The binder, an antibody Fv, covers a helix on a bacterial DUF1330 domain-containing protein, along with the loop leading into it and neighbouring strand and loop residues. This surface mixes hydrophobic side chains with charges of both signs.

Target sequence: MAKGYWIANNNIFDMDGLLRYRDANREVMTKYGAVFLVMHGQQRIQEGSSRAKQIVVEFPSYRDAVDYHDSIEYQNAAKMRRAISEGALVIVEGYDGPQGMHL

Starting design: VH: QVQLQQSGPRLVRPSQTLSLTCAISGDSVSREFIPWSWIRQSPSRGLEWLGRTLLIGSWNNDYAVSVKSRITVNPDTSRNQFTLQLNSVTPEDTALYYCARLPVSGVSDPDRKKDYWGQGTLVTVSS VL: QSALTQPASVSGSPGQSITISCTGTSSDVGNLKYVNWYQQHPDKAPKVLLYEVSKRASGVSSRFSGSKSGNTASLTISGLQAEDQADYHCSSRNRNNQYVFGGGTKLTVL

Here is the predicted structure of the unmutated complex.
Amino acid sequence: MAKGYWIANNNIFDMDGLLRYRDANREVMTKYGAVFLVMHGQQRIQEGSSRAKQIVVEFPSYRDAVDYHDSIEYQNAAKMRRAISEGALVIVEGYDGPQGMHL
Amino acid sequence: QVQLQQSGPRLVRPSQTLSLTCAISGDSVSREFIPWSWIRQSPSRGLEWLGRTLLIGSWNNDYAVSVKSRITVNPDTSRNQFTLQLNSVTPEDTALYYCARLPVSGVSDPDRKKDYWGQGTLVTVSS
Amino acid sequence: QSALTQPASVSGSPGQSITISCTGTSSDVGNLKYVNWYQQHPDKAPKVLLYEVSKRASGVSSRFSGSKSGNTASLTISGLQAEDQADYHCSSRNRNNQYVFGGGTKLTVL
Repeated sequence: MAKGYWIANNNIFDMDGLLRYRDANREVMTKYGAVFLVMHGQQRIQEGSSRAKQIVVEFPSYRDAVDYHDSIEYQNAAKMRRAISEGALVIVEGYDGPQGMHL
Repeated sequence: QVQLQQSGPRLVRPSQTLSLTCAISGDSVSREFIPWSWIRQSPSRGLEWLGRTLLIGSWNNDYAVSVKSRITVNPDTSRNQFTLQLNSVTPEDTALYYCARLPVSGVSDPDRKKDYWGQGTLVTVSS
Repeated sequence: QSALTQPASVSGSPGQSITISCTGTSSDVGNLKYVNWYQQHPDKAPKVLLYEVSKRASGVSSRFSGSKSGNTASLTISGLQAEDQADYHCSSRNRNNQYVFGGGTKLTVL
């Protein structure tokens, strides 16, 4: 079964607000099996422009990623995030096919 | 018991770099989601937040607009400290400098609601 | 830059109540969602007195209270005592990851 992913890129206007948002969500994200693969890591913009912060979260399935997003718990926390940042969040199904080689 | 101990020069000449160090005991500079700040105080400006370093995945630094082009705040995890570098100083940078761990609002952890300040370092910028 | 305005000084007699205001003057700071108050005695570092508008830090007397209405936060000290003579600073954040302090208020106990 393919994994599910949150892929987000954000500009954060209030980093204390980010801490509040993360504090509010910690246990609920664990309940849905979320694993951070990228969390504001060092980045190098190679082409075009990008927002300052990148996040990739892995879930056990696409359905788990969607169900967490749609949960009342996350939607309440999302109000906090939207108040202190701007950006995009995409939920996408992972690829289970053959790897293209030299990775 | 968290304690912040400052060190650094008290007299700096114009155009030079002001460097101050804040050593931490009782906490870790690398503890995630703890902002470590520099603040200065002068009669003409009162308290003025200068910047901070913060670990979230990687080190995230934010600086006051007034000094953003001249300031760097660096963590030093091996010595459990963080530093301020302020380049190209002028007499207007004369102030009492503090390092601090400032409270984080709206979080459930009571430890993150506490503040800790260094003892202060009066830095004079003069020729 | 100060986006928070405080009176430069206030005074009161022992036993009275006084109030210190902190007004957000910029659209970025005008809602004062998370206001802290710091007390600073001469030759000492500031120390948090109130956080999140009205919550008292550990060990702070119930004589200290905080509130806000609109874009103004207030610190009230009831039963004024000589040791309350100090500088008081409010703080908040703006939308650009800036931590801002008010100009500070010198409280004199007469």

All structures and binding effects here are computed and would need checking by experiment. Residues marked heavy or light are the antibody's, numbered sequentially along each chain, and all others are the target's. Each round makes swaps in the template, the best design so far.

Q: What do light Y34T and light N97D do? Light Y34 rests against target R20, while light N97 hydrogen-bonds to the target backbone from I12 to M15.

A: The variant ranks far lower than the starting design, and its placement on the target is too uncertain to read contacts from. Aspartate lacks asparagine's side-chain hydrogen-bond donor and brings negative charge near target D14 and D16, but losing the tyrosine ring could also be responsible.

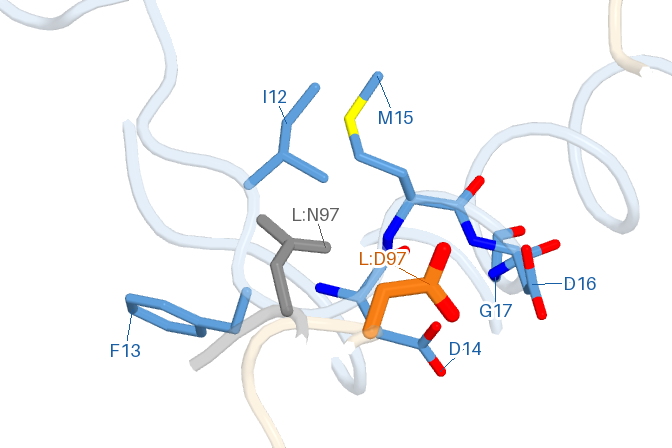
Light N97D is overlaid on the earlier pose beside target I12 to G17, with the old side chain gray, the new one orange and the target blue. Only one of the repeated predictions is pictured each time, with dashes for its possible hydrogen bonds; the description keeps to bonds found in a majority of the models.

Q: Heavy I56 touches target L18, M39 and H40, and heavy S58 hydrogen-bonds to the H40 backbone. How do heavy I56Y and heavy S58D fare?

A: The modelled interface improves, and this becomes the template. The tyrosine keeps the old contacts and reaches target R22, while heavy D58 bonds backbone to backbone with M39. Heavy E32 also gains a salt bridge to R22. The ring probably fills this patch better, though neither swap is tested alone.

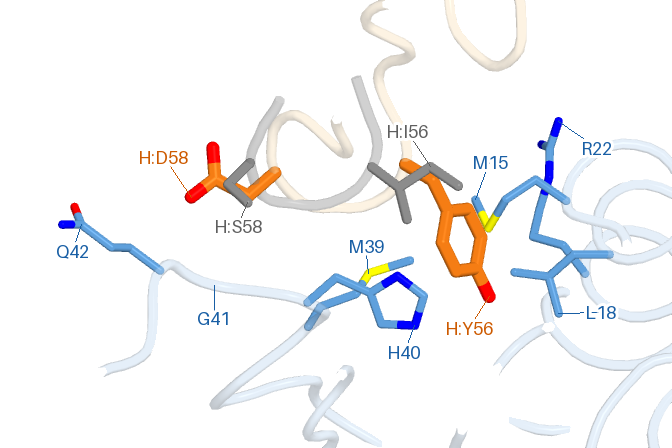
Heavy I56Y and heavy S58D appear with target L18, R22, M39 and H40.

Q: What about heavy E32D with light N94W? The glutamate pairs with target R22, and the asparagine only grazes F13.

A: The ranking is essentially unchanged, so the template stays. The shorter acid keeps the salt bridge and the tryptophan finds no lasting contact, which may explain the tie.

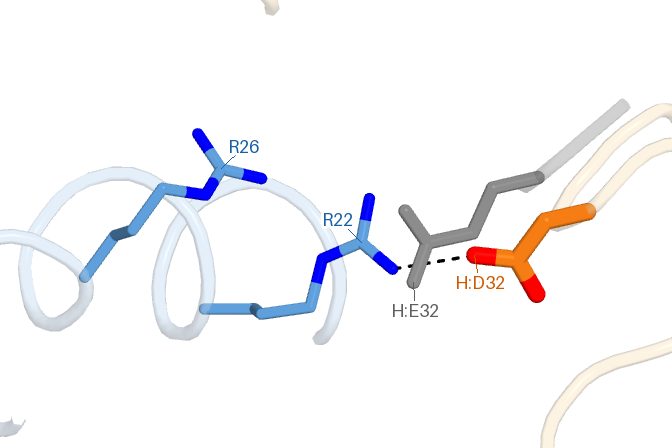
Heavy E32D is shown with target R22 and R26.

Q: In CDR-H3, the backbone of heavy S105 hydrogen-bonds to target D16. What follows from heavy S105R?

A: This swap is predicted to weaken binding and is dropped. The hydrogen bond disappears, and the arginine merely brushes target D16 and R20, apparently adding bulk without earning a salt bridge.

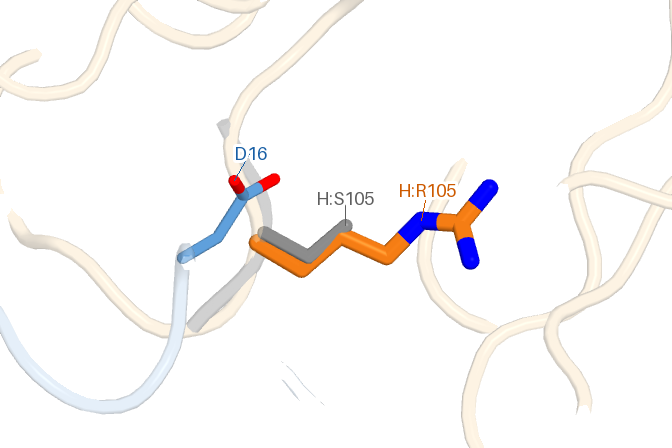
Heavy S105R is shown beside target D16.

Q: What happens when heavy E32K reverses the charge that pairs with target R22?

A: The variant scores above the template and replaces it. The lysine has no stable target contact, but heavy R52 regains a salt bridge to D16, heavy L54 returns to M15, and heavy F33 trades M15 and L18 for M39. The R22 bridge therefore seems dispensable, and the benefit may be indirect.

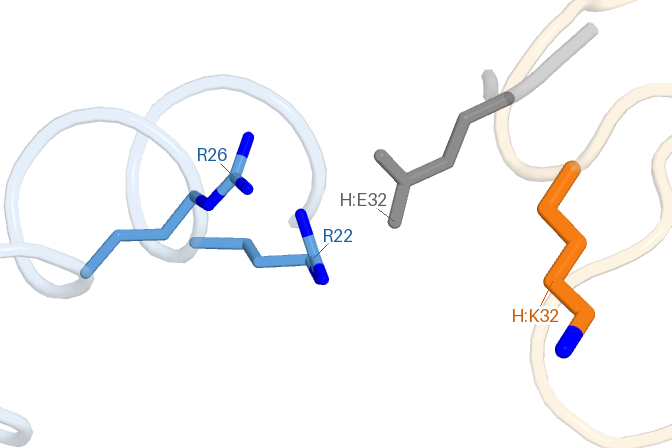
Heavy E32K appears with target R22 and R26.

Q: Heavy F33 lies against target L19, R22 and M39, and heavy G57 skims M39 to G41. How does the design respond to heavy F33D with heavy G57N?

A: It ranks lower, and neither swap is kept. The aspartate forms a salt bridge with target R22 and still touches L19 but loses M39, which the asparagine now contacts. The charge pair may not repay the loss of the ring.

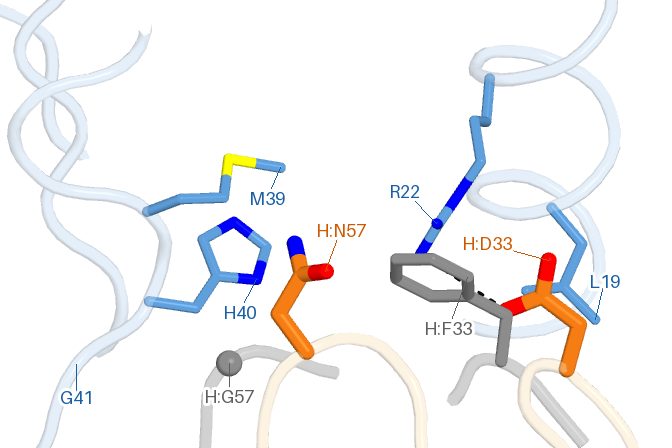
Heavy F33D and heavy G57N are drawn with target L19, R22 and M39 to G41.

Q: Suppose heavy F33D instead accompanies heavy S105W, whose serine now just grazes target R20?

A: This pair is inferior to the template by the score. The aspartate again bridges to target R22 and gives up M39. The tryptophan hydrogen-bonds to R20 through its backbone, so its large ring seems to offer little compensation.

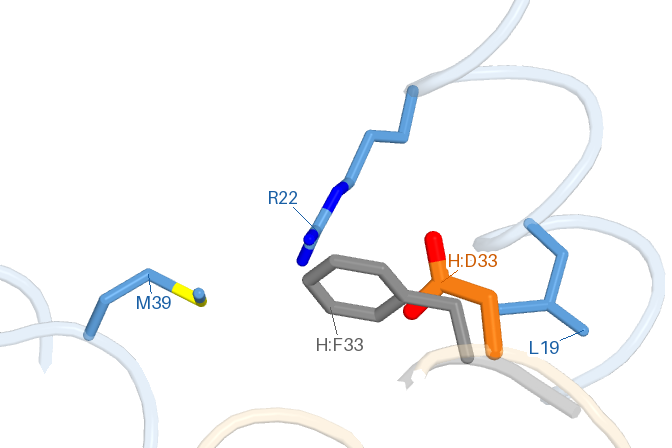
Heavy F33D is shown with target L19, R22 and M39.

Q: What comes of heavy F33Y with heavy N60E? The first adds a hydroxyl to the ring on target L19, R22 and M39, and the second replaces an amide that touches M15 and hydrogen-bonds to K53.

A: The modelled interface deteriorates sharply, and the template stands. Although the glutamate forms a salt bridge with target K53, the tyrosine retains only L19. Heavy R52 loses its bridge to D16, and light N97 loses a bond to the F13 backbone. Either swap could be unsettling the wider fit.

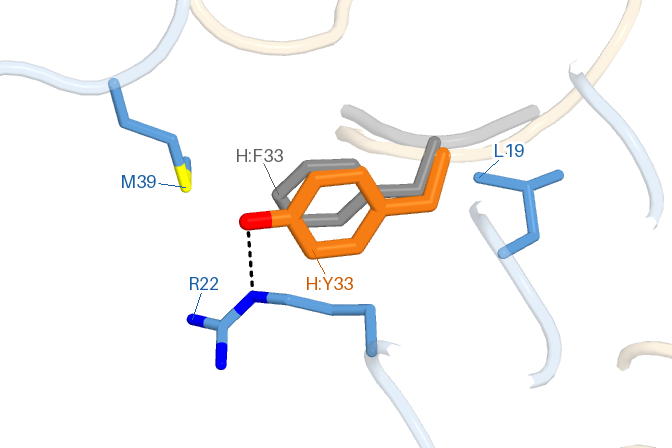
Heavy F33Y appears beside target L19, R22 and M39.

Q: Heavy P35 lightly touches target L19, and heavy S108 holds D23 through both backbone and hydroxyl. What do heavy P35T and heavy S108A change?

A: They score below the template. Alanine keeps only the backbone bond to target D23, the threonine grazes D16, and heavy F33 leaves M39. The missing hydroxyl is a plausible cause, as is a loop loosened by losing proline.

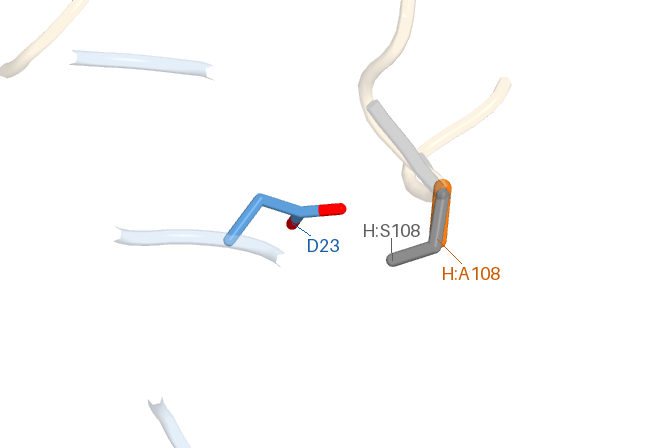
Heavy S108A is drawn with target D23.

Q: How does heavy F33D fare alongside light Y34W? The phenylalanine covers target L19, R22 and M39, while the tyrosine lies against R20 and hydrogen-bonds to it.

A: Binding is predicted to weaken, so both are discarded. Tryptophan stays against target R20 without the hydrogen bond, and aspartate pairs with R22 but leaves M39. Every pairing of heavy F33D has lost ground, which suggests that the ring matters without isolating its effect.

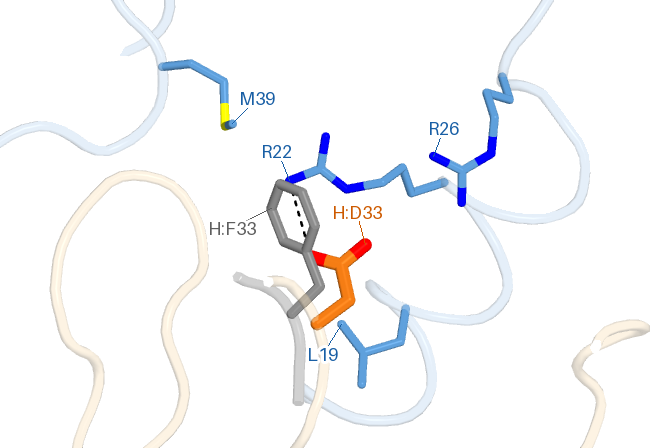
Heavy F33D appears with target L19, R22, R26 and M39.

Q: Heavy Y56 now nestles among target M15, L18, L19, R22, M39 and H40, whereas heavy R112 has no regular target partner. What is the effect of heavy Y56F with heavy R112Q?

A: The result ranks higher and becomes the template. Phenylalanine keeps all those neighbours, heavy L54 adds target L19, and the glutamine stays out of contact. The hydroxyl appears unnecessary in this largely hydrophobic patch, though removing the arginine's charge may also contribute.

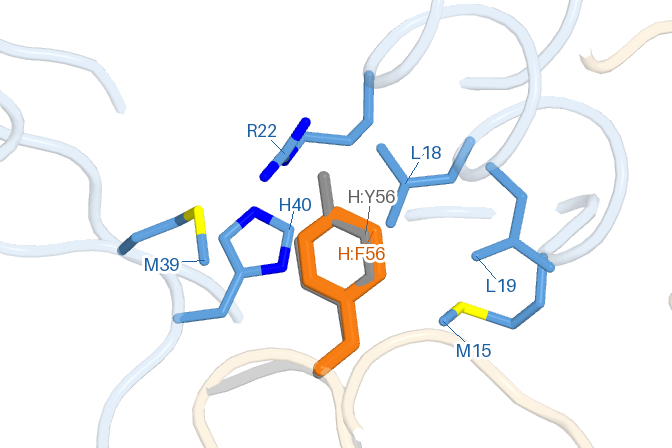
Heavy Y56F is shown among target M15, L18, L19, R22, M39 and H40.

Q: What if heavy F56H puts histidine in that same patch, while heavy S105W replaces the serine skimming target R20?

A: The variant scores far below the template and yields no reliable bound structure. A smaller, more polar ring probably suits the leucines and methionines poorly, but the tryptophan, also present in an earlier losing pair, may share the blame.

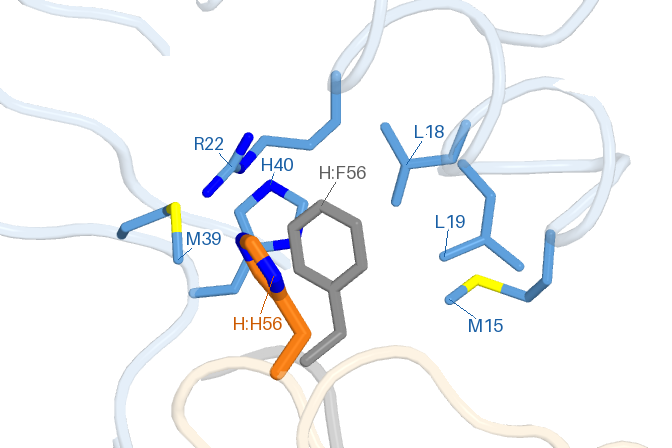
Heavy F56H is overlaid on the earlier pose among target M15, L18, L19, R22, M39 and H40.

Q: Light R95 makes only glancing contact with target F13 and D14. What does light R95K do?

A: It scores about level with the template, which is retained. Lysine keeps the positive charge and the same faint contacts, so the target presumably sees little difference.

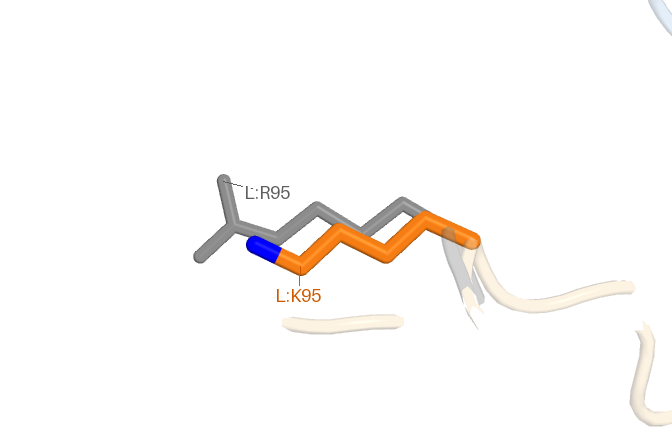
Light R95K is shown with no target residue near enough to draw.

Q: Heavy K32 has no lasting target contact, while light R93 pairs with D14, touches D16 and sits near the like-charged R20. How do heavy K32E and light R93D turn out?

A: The pair is superior by the score and is carried forward. Light D93 gives up the target D14 bridge for one with R20, despite lying near the negative D16. The heavy S105 backbone also bonds to R20, and heavy E32 just brushes M39. Since the heavy swap undoes an earlier gain, turning repulsion from R20 into attraction is the likelier cause, although it is not isolated.

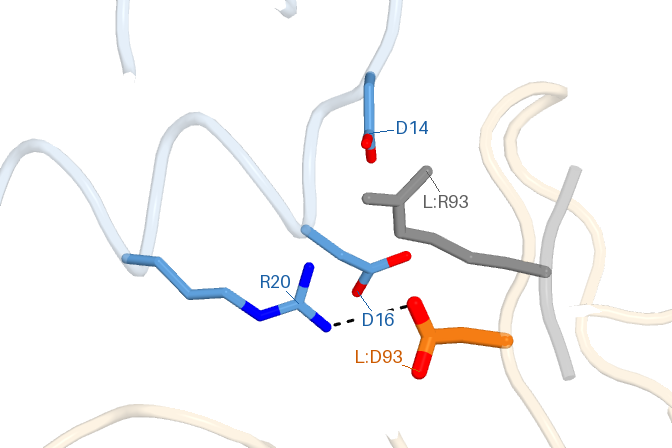
Light R93D appears with target D14, D16 and R20.

Q: What does heavy E32I do, replacing the glutamate that brushes target M39?

A: It ranks lower and is dropped. Isoleucine makes no persistent target contact, and light D93 now lies near the negative D14 as well. The contacts do not clearly explain the decline.

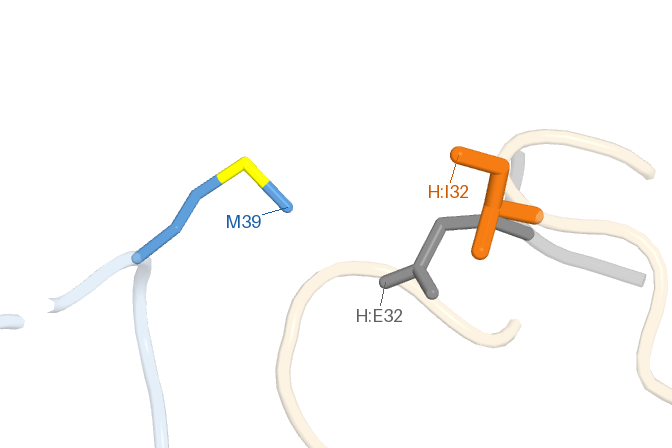
Heavy E32I is drawn with target M39.

The best design overall is the template from the fourteenth round, which ranks far higher than the start and has a confidently predicted interface. It carries heavy I56F, heavy S58D, heavy R112Q and light R93D, with heavy E32 restored.

Final design: VH: QVQLQQSGPRLVRPSQTLSLTCAISGDSVSREFIPWSWIRQSPSRGLEWLGRTLLFGDWNNDYAVSVKSRITVNPDTSRNQFTLQLNSVTPEDTALYYCARLPVSGVSDPDQKKDYWGQGTLVTVSS VL: QSALTQPASVSGSPGQSITISCTGTSSDVGNLKYVNWYQQHPDKAPKVLLYEVSKRASGVSSRFSGSKSGNTASLTISGLQAEDQADYHCSSDNRNNQYVFGGGTKLTVL

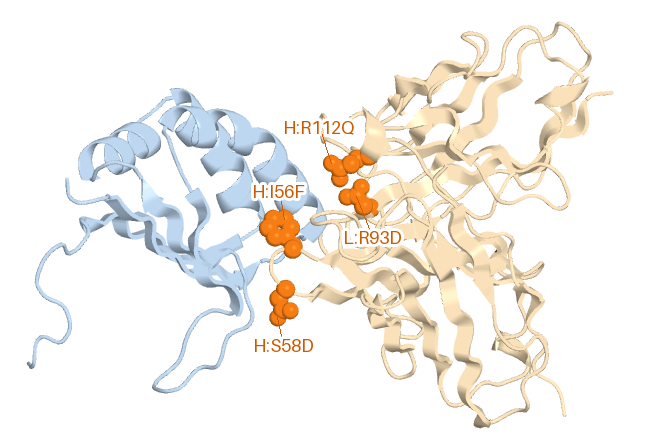
The whole final complex shows the target in pale blue, the binder in pale orange and the side chains that differ from the start as orange spheres.

The predictions favor a hydrophobic centre over target M15, L18, L19 and M39, built from phenylalanines at heavy 33 and heavy 56 and supported by heavy L54 and heavy V104. Around it they favor matched polar partners: an acid at light 93 for target R20, heavy R52 for D16, the heavy S108 hydroxyl for D23, and neutral amides at heavy N60 for K53 and light N97 for the F13 and M15 backbone. Light Y34 lies against R20, and heavy D58 bonds backbone to backbone with H40.

The models disfavor arginine at heavy 105 and isoleucine at heavy 32. Paired swaps also argue, less directly, against aspartate or tyrosine at heavy 33, histidine at heavy 56, tryptophan at heavy 105, replacing light Y34, and turning either amide into an acid. A new salt bridge is not expected to help when it costs central packing or established hydrogen bonds.